# Fitting a minibinder to a shallow site on a MobA-like protein

A surface lined with alanine, glycine and serine gives a binder little to grip. Its short side chains leave the backbone close to solvent, so a partner must cover small nonpolar patches without stranding the polar groups between them. Such a site lies on our target, a putative MobA-like protein from Spongiibacter; the sequence used may be one domain of it. All structures and outcomes here come from computation, and none has been measured.

Target sequence: MKVLALLLAAGQSRRFGEQDKRSVRMPDGGLLVNAMLRRLKKAGVEARVGIRRHDNIAPLLVGETIVCPRGQEGMGGTIADMLNDVMTDSALDAVMLMPADLPLIRVSTLAALAASASPERIVLPQCDGRQGHPVVFGRRFFPALSQLCGDRGGKAIITDHPECCDVIVVSDPGIYLDGDTPAAMAALLVQLSPKNR

Starting binder, 78 residues: MERERIREALLRPNDPSAAREYKALRREVERQGRPLIELYRALFEVAKELAAASGLPVSEVISSFFSAIGKFDWEAEQ

Backbone model:
Amino acid sequence: MKVLALLLAAGQSRRFGEQDKRSVRMPDGGLLVNAMLRRLKKAGVEARVGIRRHDNIAPLLVGETIVCPRGQEGMGGTIADMLNDVMTDSALDAVMLMPADLPLIRVSTLAALAASASPERIVLPQCDGRQGHPVVFGRRFFPALSQLCGDRGGKAIITDHPECCDVIVVSDPGIYLDGDTPAAMAALLVQLSPKNR
Amino acid sequence: MERERIREALLRPNDPSAAREYKALRREVERQGRPLIELYRALFEVAKELAAASGLPVSEVISSFFSAIGKFDWEAEQ
Repeated sequence: MKVLALLLAAGQSRRFGEQDKRSVRMPDGGLLVNAMLRRLKKAGVEARVGIRRHDNIAPLLVGETIVCPRGQEGMGGTIADMLNDVMTDSALDAVMLMPADLPLIRVSTLAALAASASPERIVLPQCDGRQGHPVVFGRRFFPALSQLCGDRGGKAIITDHPECCDVIVVSDPGIYLDGDTPAAMAALLVQLSPKNR
Repeated sequence: MERERIREALLRPNDPSAAREYKALRREVERQGRPLIELYRALFEVAKELAAASGLPVSEVISSFFSAIGKFDWEAEQ
């Protein structure tokens, strides 16, 4: 079973104001995006980062990148660009779609979701009755993902295929605690302990 | 032996020994330098067998386990 995490970092966050959410720093001074890449590596999950054309963060990233020209359309454009790149690998069984703004996501959650992947199914995490991210899409759904556009993420695909969805309950609220404003992000980063870095 | 420890924990997820066994397995994987996904793949393989025997979805077997052990061991894993 080959699973690839797709870290969705090519878009702009309008609710984050004029600040670039991808420049957010962890308490140790490192980029949030790089901390998420290190957690994926620790989990044993190979990853790619979606970035903009001529992206100024590209030299700072510790992972392999995919240029996403359609990232300016929104989440759907980023996903489609990344899928069109990676779906050429006939050995790839599933992708894990991961927002770039989950500062509290645990290594164990990433590993468990990736381990539950299959080519025919969708896997969603749930904590405290709330579903969150990352979401794992089996190879069956790559054509639908590659056709996404605009601000639409994978939610429509999930809604259209309820019989294909597996919910994995985890003890990790980091699956839904995102920082969609600078104040919200700062509050989340305060919660981090040194061992969570 | 790892597979047998996993099976016993998954069969009785609400027994406190399940949470202890899970913690022990995680520490062993970490000490051995193995990626954590290997432990979860082994868990999922055993869960598939138990799900097939019981007629339950695999996701339900795994979720019951994670829910049960989360009640006993959330602090110790942080």

At the start, binder helix 3 lays L36, I37, Y40, R41 and F44 against the target, mostly along its helix from V107 to S116. Binder helix 4 brings S59, I62, S63 and F66 to the target strand from D166 to V169. Each design makes one or two swaps in the binder and is compared with the baseline, the best sequence so far.

## Helix 3 and the alanine-rich surface

The model says L36G+I37E greatly weakens the interface. In the baseline, binder L36 rests on target V107, S108 and A111, while I37 covers target G44, A114 and A115 and shares a backbone hydrogen bond with A43. The variant has no reliable placement. Glycine removes a nonpolar side chain and glutamate brings charge to an uncharged patch, so either could be responsible.

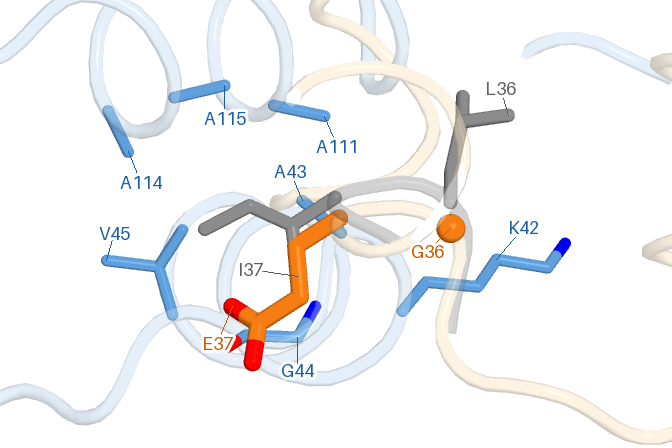
L36G+I37E, laid onto the earlier pose near target A43, G44, A111 and A114, with old side chains gray, new ones orange and target residues blue. Dashes in these pictures mark polar contacts in a single prediction; only those that persist from model to model count as bonds in the text.

Scored against the baseline, P35K+Y40F is predicted to bind much worse. Binder P35, in the loop before helix 3, only grazes target K42, A43 and G44, and Y40 lies on A111 and A112. Again the model cannot settle on a pose. Losing proline may loosen the loop, and phenylalanine lacks tyrosine's hydroxyl, but the effects cannot be separated.

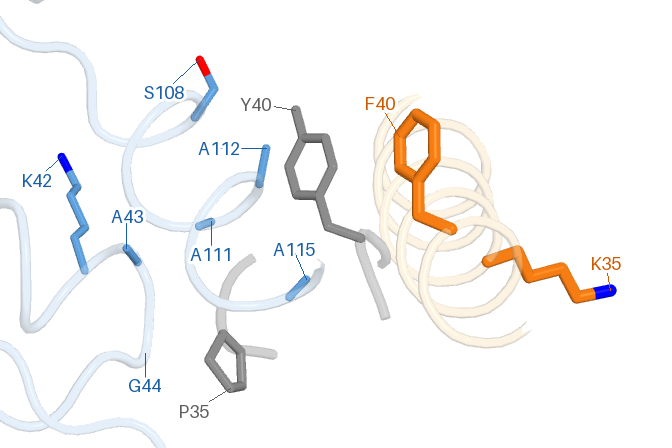
P35K+Y40F, overlaid on the earlier pose beside target K42, A43, A111 and A112.

What Y40W+S63Y produces is weaker predicted binding. Binder W40 covers the same two target alanines as tyrosine did. On helix 4, S63 hydrogen-bonds to the target backbone at V167 and V169, whereas Y63 merely leans on V169. Binder S59 also leaves target D166, while W74 and E77 reach target R106 and V107. The missing hydrogen bonds are a plausible cost, though W40 may contribute.

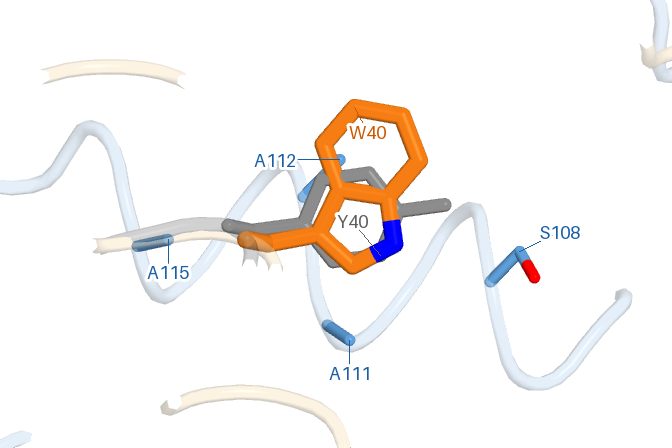
Y40W beside target S108, A111, A112 and A115.

In the L36I+I37M variant, modelled recognition of the target is far poorer than in the baseline. Both binder positions stay nonpolar, yet no dependable pose remains to replace their contacts around target A111 and A114. Isoleucine branches closer to the backbone than leucine, and methionine is longer and more flexible than isoleucine. This suggests that shape matters here as well as greasiness.

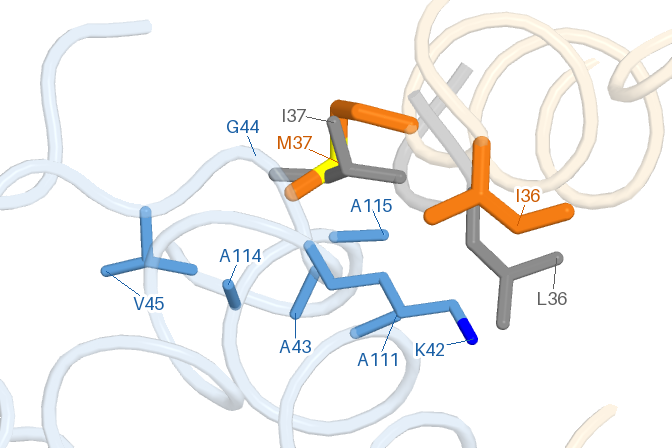
L36I+I37M near target A43, G44, A111, A114 and A115.

For R41W+F44Y, the predicted call is much worse. Binder R41 normally hydrogen-bonds to the backbone of target M1 and lies across A115, while F44 sits against target S116. The variant's placement is too uncertain to read. Tryptophan lacks arginine's flexible reach, and tyrosine adds a hydroxyl that needs room and a partner; either might upset the fit.

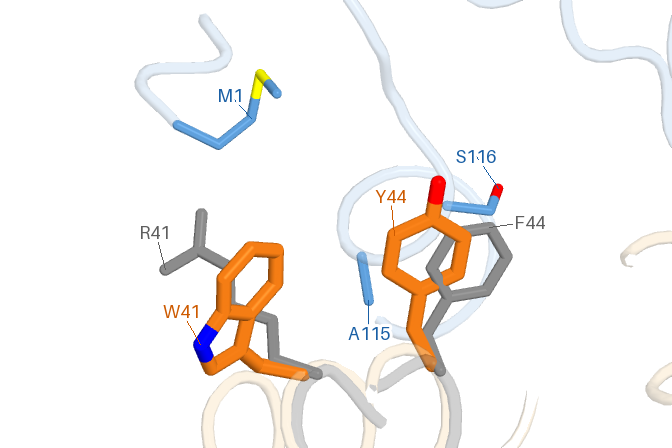
R41W+F44Y, set on the earlier pose next to target M1, A115 and S116.

## Helix 4 and the target strand

The single swap S63W is predicted to underperform the baseline by a wide margin. Tryptophan loses both of serine's hydrogen bonds to the target strand and hardly reaches V169, and binder S59 again leaves target D166. New contacts from binder G70, D73 and W74 to target R106 and S108 do not compensate. A strand's exposed backbone offers polar partners at close range, which a bulky ring probably cannot approach as serine does.

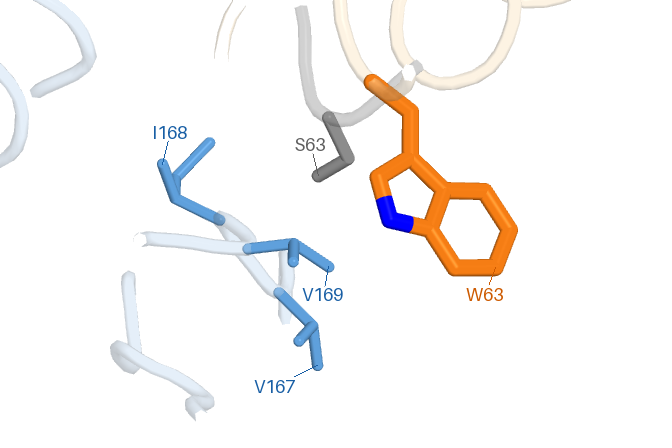
S63W alongside target V167, I168 and V169.

According to the model, F44G+S63N weakens the interface severely. Binder N63 keeps both hydrogen bonds to the strand, but glycine at binder position 44 has no lasting contact with the target. The S59 contact with target D166 goes, and binder W74 meets target R106. Suspicion falls on the missing phenyl ring, although asparagine is not cleared without a test of its own.

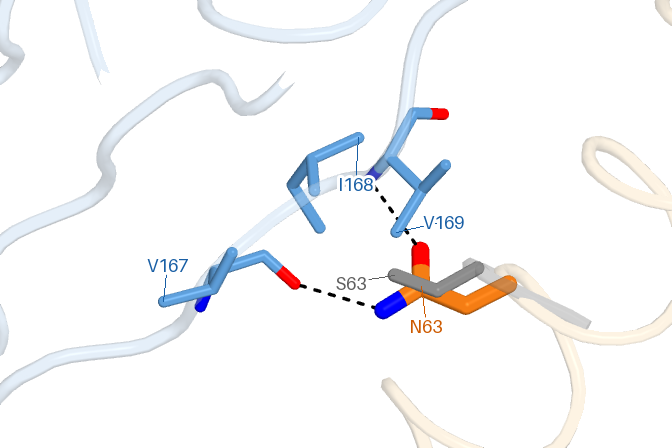
S63N facing target V167, I168 and V169.

The F44N+S63G variant is judged far worse than the baseline in predicted binding. Binder N44 hydrogen-bonds to target S116 and the backbone of A115, while G63 loses touch with the strand and S59 with D166. Binder G70 and E77 pick up target R106 and V107. New hydrogen bonds need not be a net gain, since they replace bonds to water, and here they come with the loss of both a ring and serine's hydroxyl.

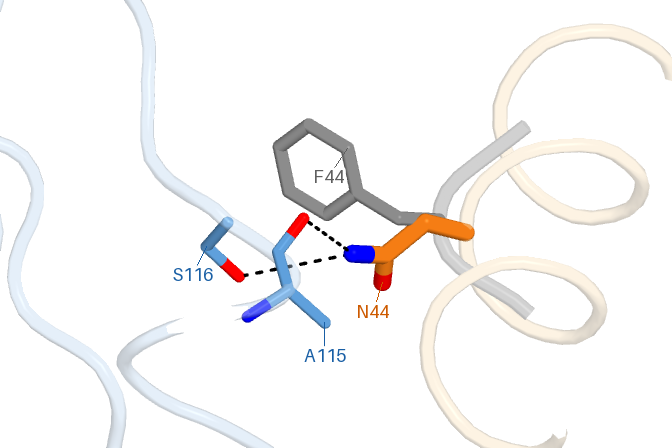
F44N next to target A115 and S116.

## The helix 3 face and its surroundings

L36V yields much weaker predicted binding. Valine still touches target V107 and A111 but no longer reaches S108. On helix 4, binder S59 loses target D166 and S63 loses its bond to V167. One carbon fewer, with an earlier branch, apparently changes how the whole binder sits. This swap stands alone, so it shows directly how sensitive the model is to position 36.

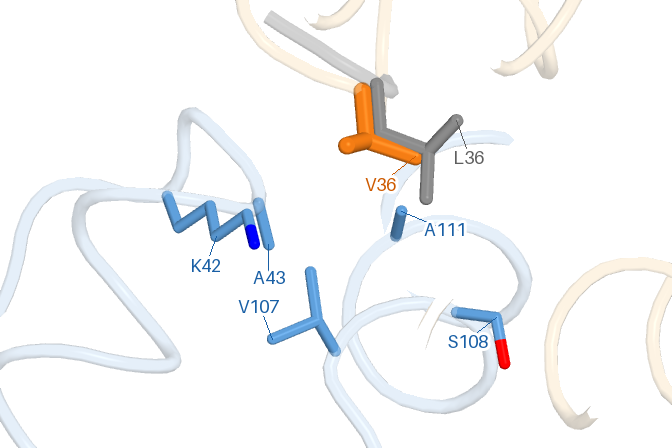
L36V among target K42, A43, V107, S108 and A111.

With Y22M, predicted recognition improves over the baseline. Neither tyrosine nor methionine at this position in binder helix 2 has a steady target contact. The change appears elsewhere, as binder E75 gains a salt bridge to target R106 and a hydrogen bond to S108. Altered packing within the binder may reposition its tail, though the contacts do not show how. Y22M is carried into the baseline.

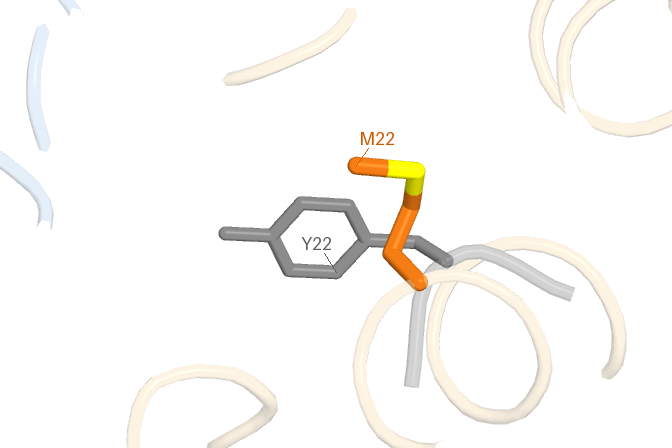
Y22M, with no target residue near enough to draw.

The computed call on A24E+F44G is much worse. Binder A24, in helix 2, makes no steady target contact, whereas F44 lies on target S116, and the variant has no trustworthy pose. Both designs containing F44G fare poorly, which hints that the ring matters, but each includes a second swap.

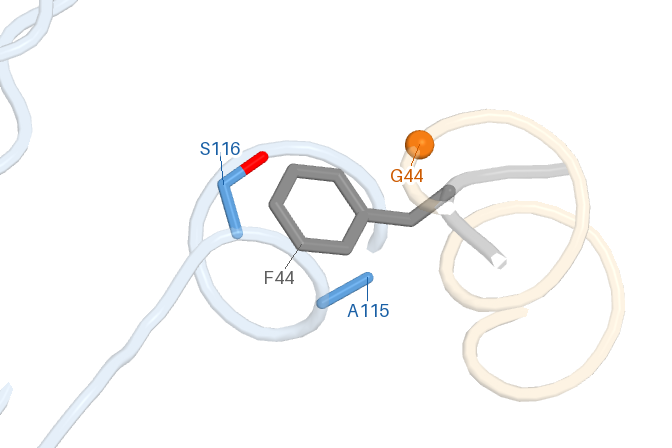
F44G near target A115 and S116.

F44K is expected to fall far short of the baseline. Lysine still lies against target S116, so the contacts alone do not explain the drop. A flexible, charged chain probably cannot replace a flat nonpolar ring, either against the target or within the binder. That reading also fits the glycine and asparagine variants, and possibly tyrosine with its added polar group.

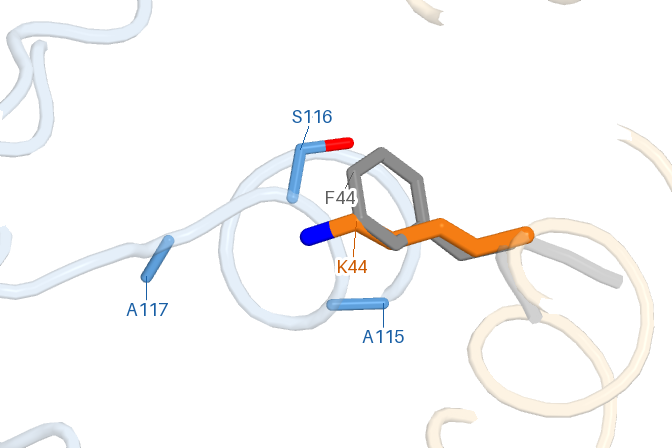
F44K beside target A115, S116 and A117.

The model finds that P35K+L36I sharply weakens the interface. No credible pose survives to replace the light touch of binder P35 near target A43 or the packing of L36 on V107, S108 and A111. Each swap has already appeared in another poorly ranked pair. Isoleucine shares valine's early branch, which may suit this spot badly, but K35 could also be at fault.

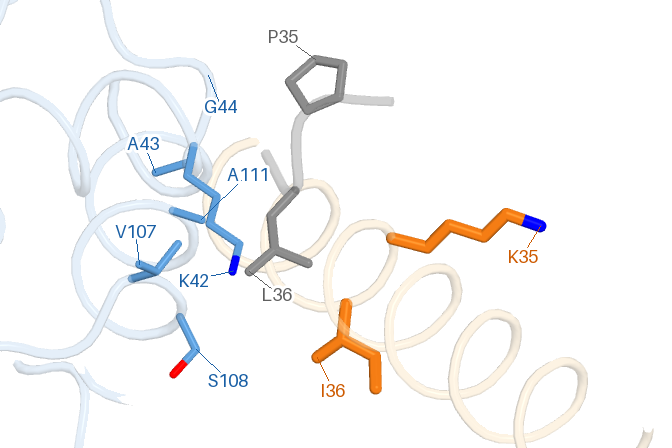
P35K+L36I, superposed on the earlier pose by target K42, A43, V107 and A111.

Set against the baseline, I37Q+S64A is judged worse in modelled binding. The pose shifts: binder Q37 still touches target G44 but leaves A114 and A115, and its backbone bond moves from A43 to K42. Binder L36 loses target V107, S108 and A111, as Y40 slides onto V107 and F44 onto A111 and A112. Binder position 64 has no steady contact in either form. The likelier cause is that polar glutamine fails to hold the alanine patch, though it is not tested alone.

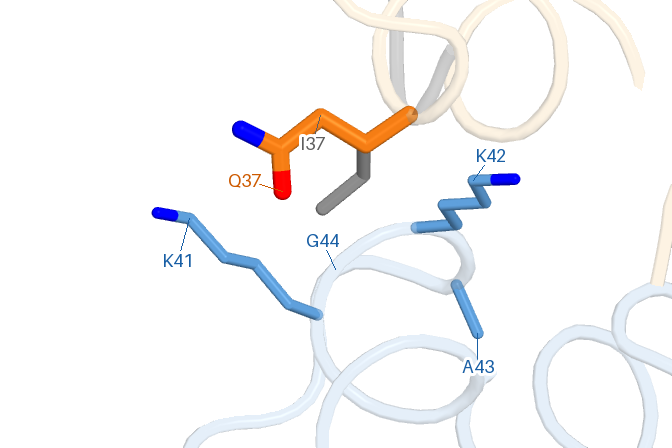
I37Q near target K41, K42, A43 and G44, with the old binder laid onto the new pose.

## The binder's loops and tail

What N14D+L56R produces is tighter predicted binding. Both positions lie in binder loops and have no steady target contact before or after. Binder F44, however, gains contact with target I168, adding a nonpolar partner for its ring. The contacts do not reveal how two charged swaps bring this about, or which matters. Both join Y22M in the baseline.

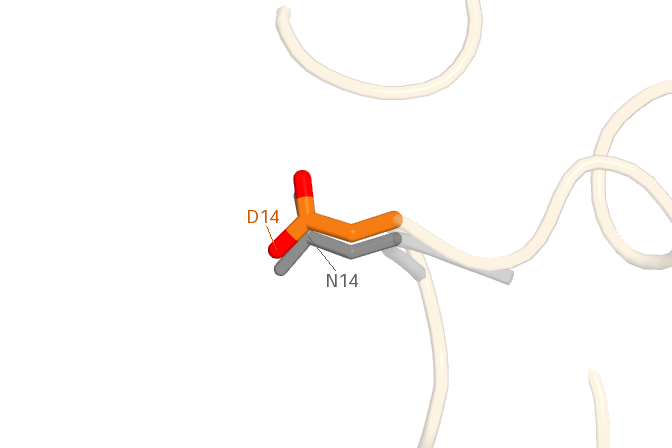
N14D, with no target residue close enough to show.

In the S64E+Q78Y variant, predicted recognition is better than in the baseline. Binder position 64 still makes no steady target contact. By now the terminal Q78 hydrogen-bonds to the backbone of target L104 and touches R106. Y78 gives up that bond but nestles against target R39, L104, I105, R106 and L192, while its backbone bonds to R38. Binder E77 and F66 gain backbone hydrogen bonds to target V107 and S171, respectively, and I62 leaves I168.

An aromatic ring suits such a mix of aliphatic residues and arginine stems, so Y78 plausibly anchors the tail, although E64 may share the credit. Both swaps are kept.

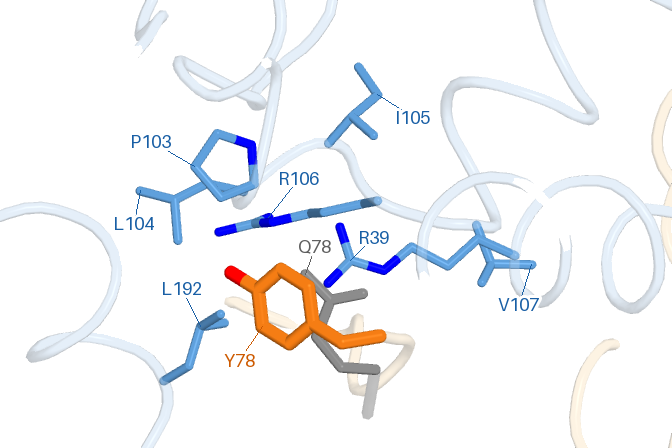
Q78Y among target R39, L104, I105, R106 and L192.

## The whole interface

The best design overall carries N14D+Y22M+L56R+S64E+Q78Y. It is predicted to bind far better than the starting binder, with a confidently modelled interface.

Final sequence: MERERIREALLRPDDPSAAREMKALRREVERQGRPLIELYRALFEVAKELAAASGRPVSEVISEFFSAIGKFDWEAEY

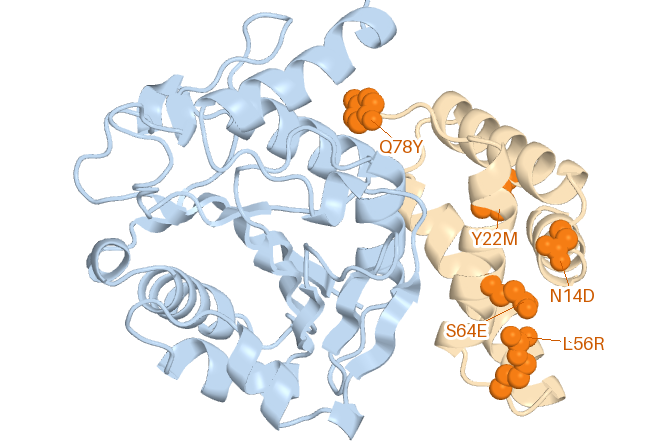
The final complex, with the target pale blue, the binder pale orange and side chains that differ from the start as orange spheres.

The predictions favor keeping binder helix 3 as it begins. That means leucine at 36 against target V107, S108 and A111, isoleucine at 37 over A114 and A115, and phenylalanine at 44 against A115, S116 and I168. Binder Y40 covers target A111 and A112, and R41 reaches the M1 backbone. Only positions 36 and 44 in this helix are probed singly, so the other preferences, including proline at 35, are less certain.

On helix 4, the predictions favor a small hydrogen-bonding side chain at 63, facing the backbone of target V169, with the untested F66 covering A112 and I168. In the tail, they favor tyrosine at 78 among target R39, L104, I105 and R106. They disfavor shortening or rebranching L36, making positions 37 or 44 polar, and putting a large ring at 63. The predicted gains all come from leaving the central contact residues in place and changing the surrounding scaffold and tail.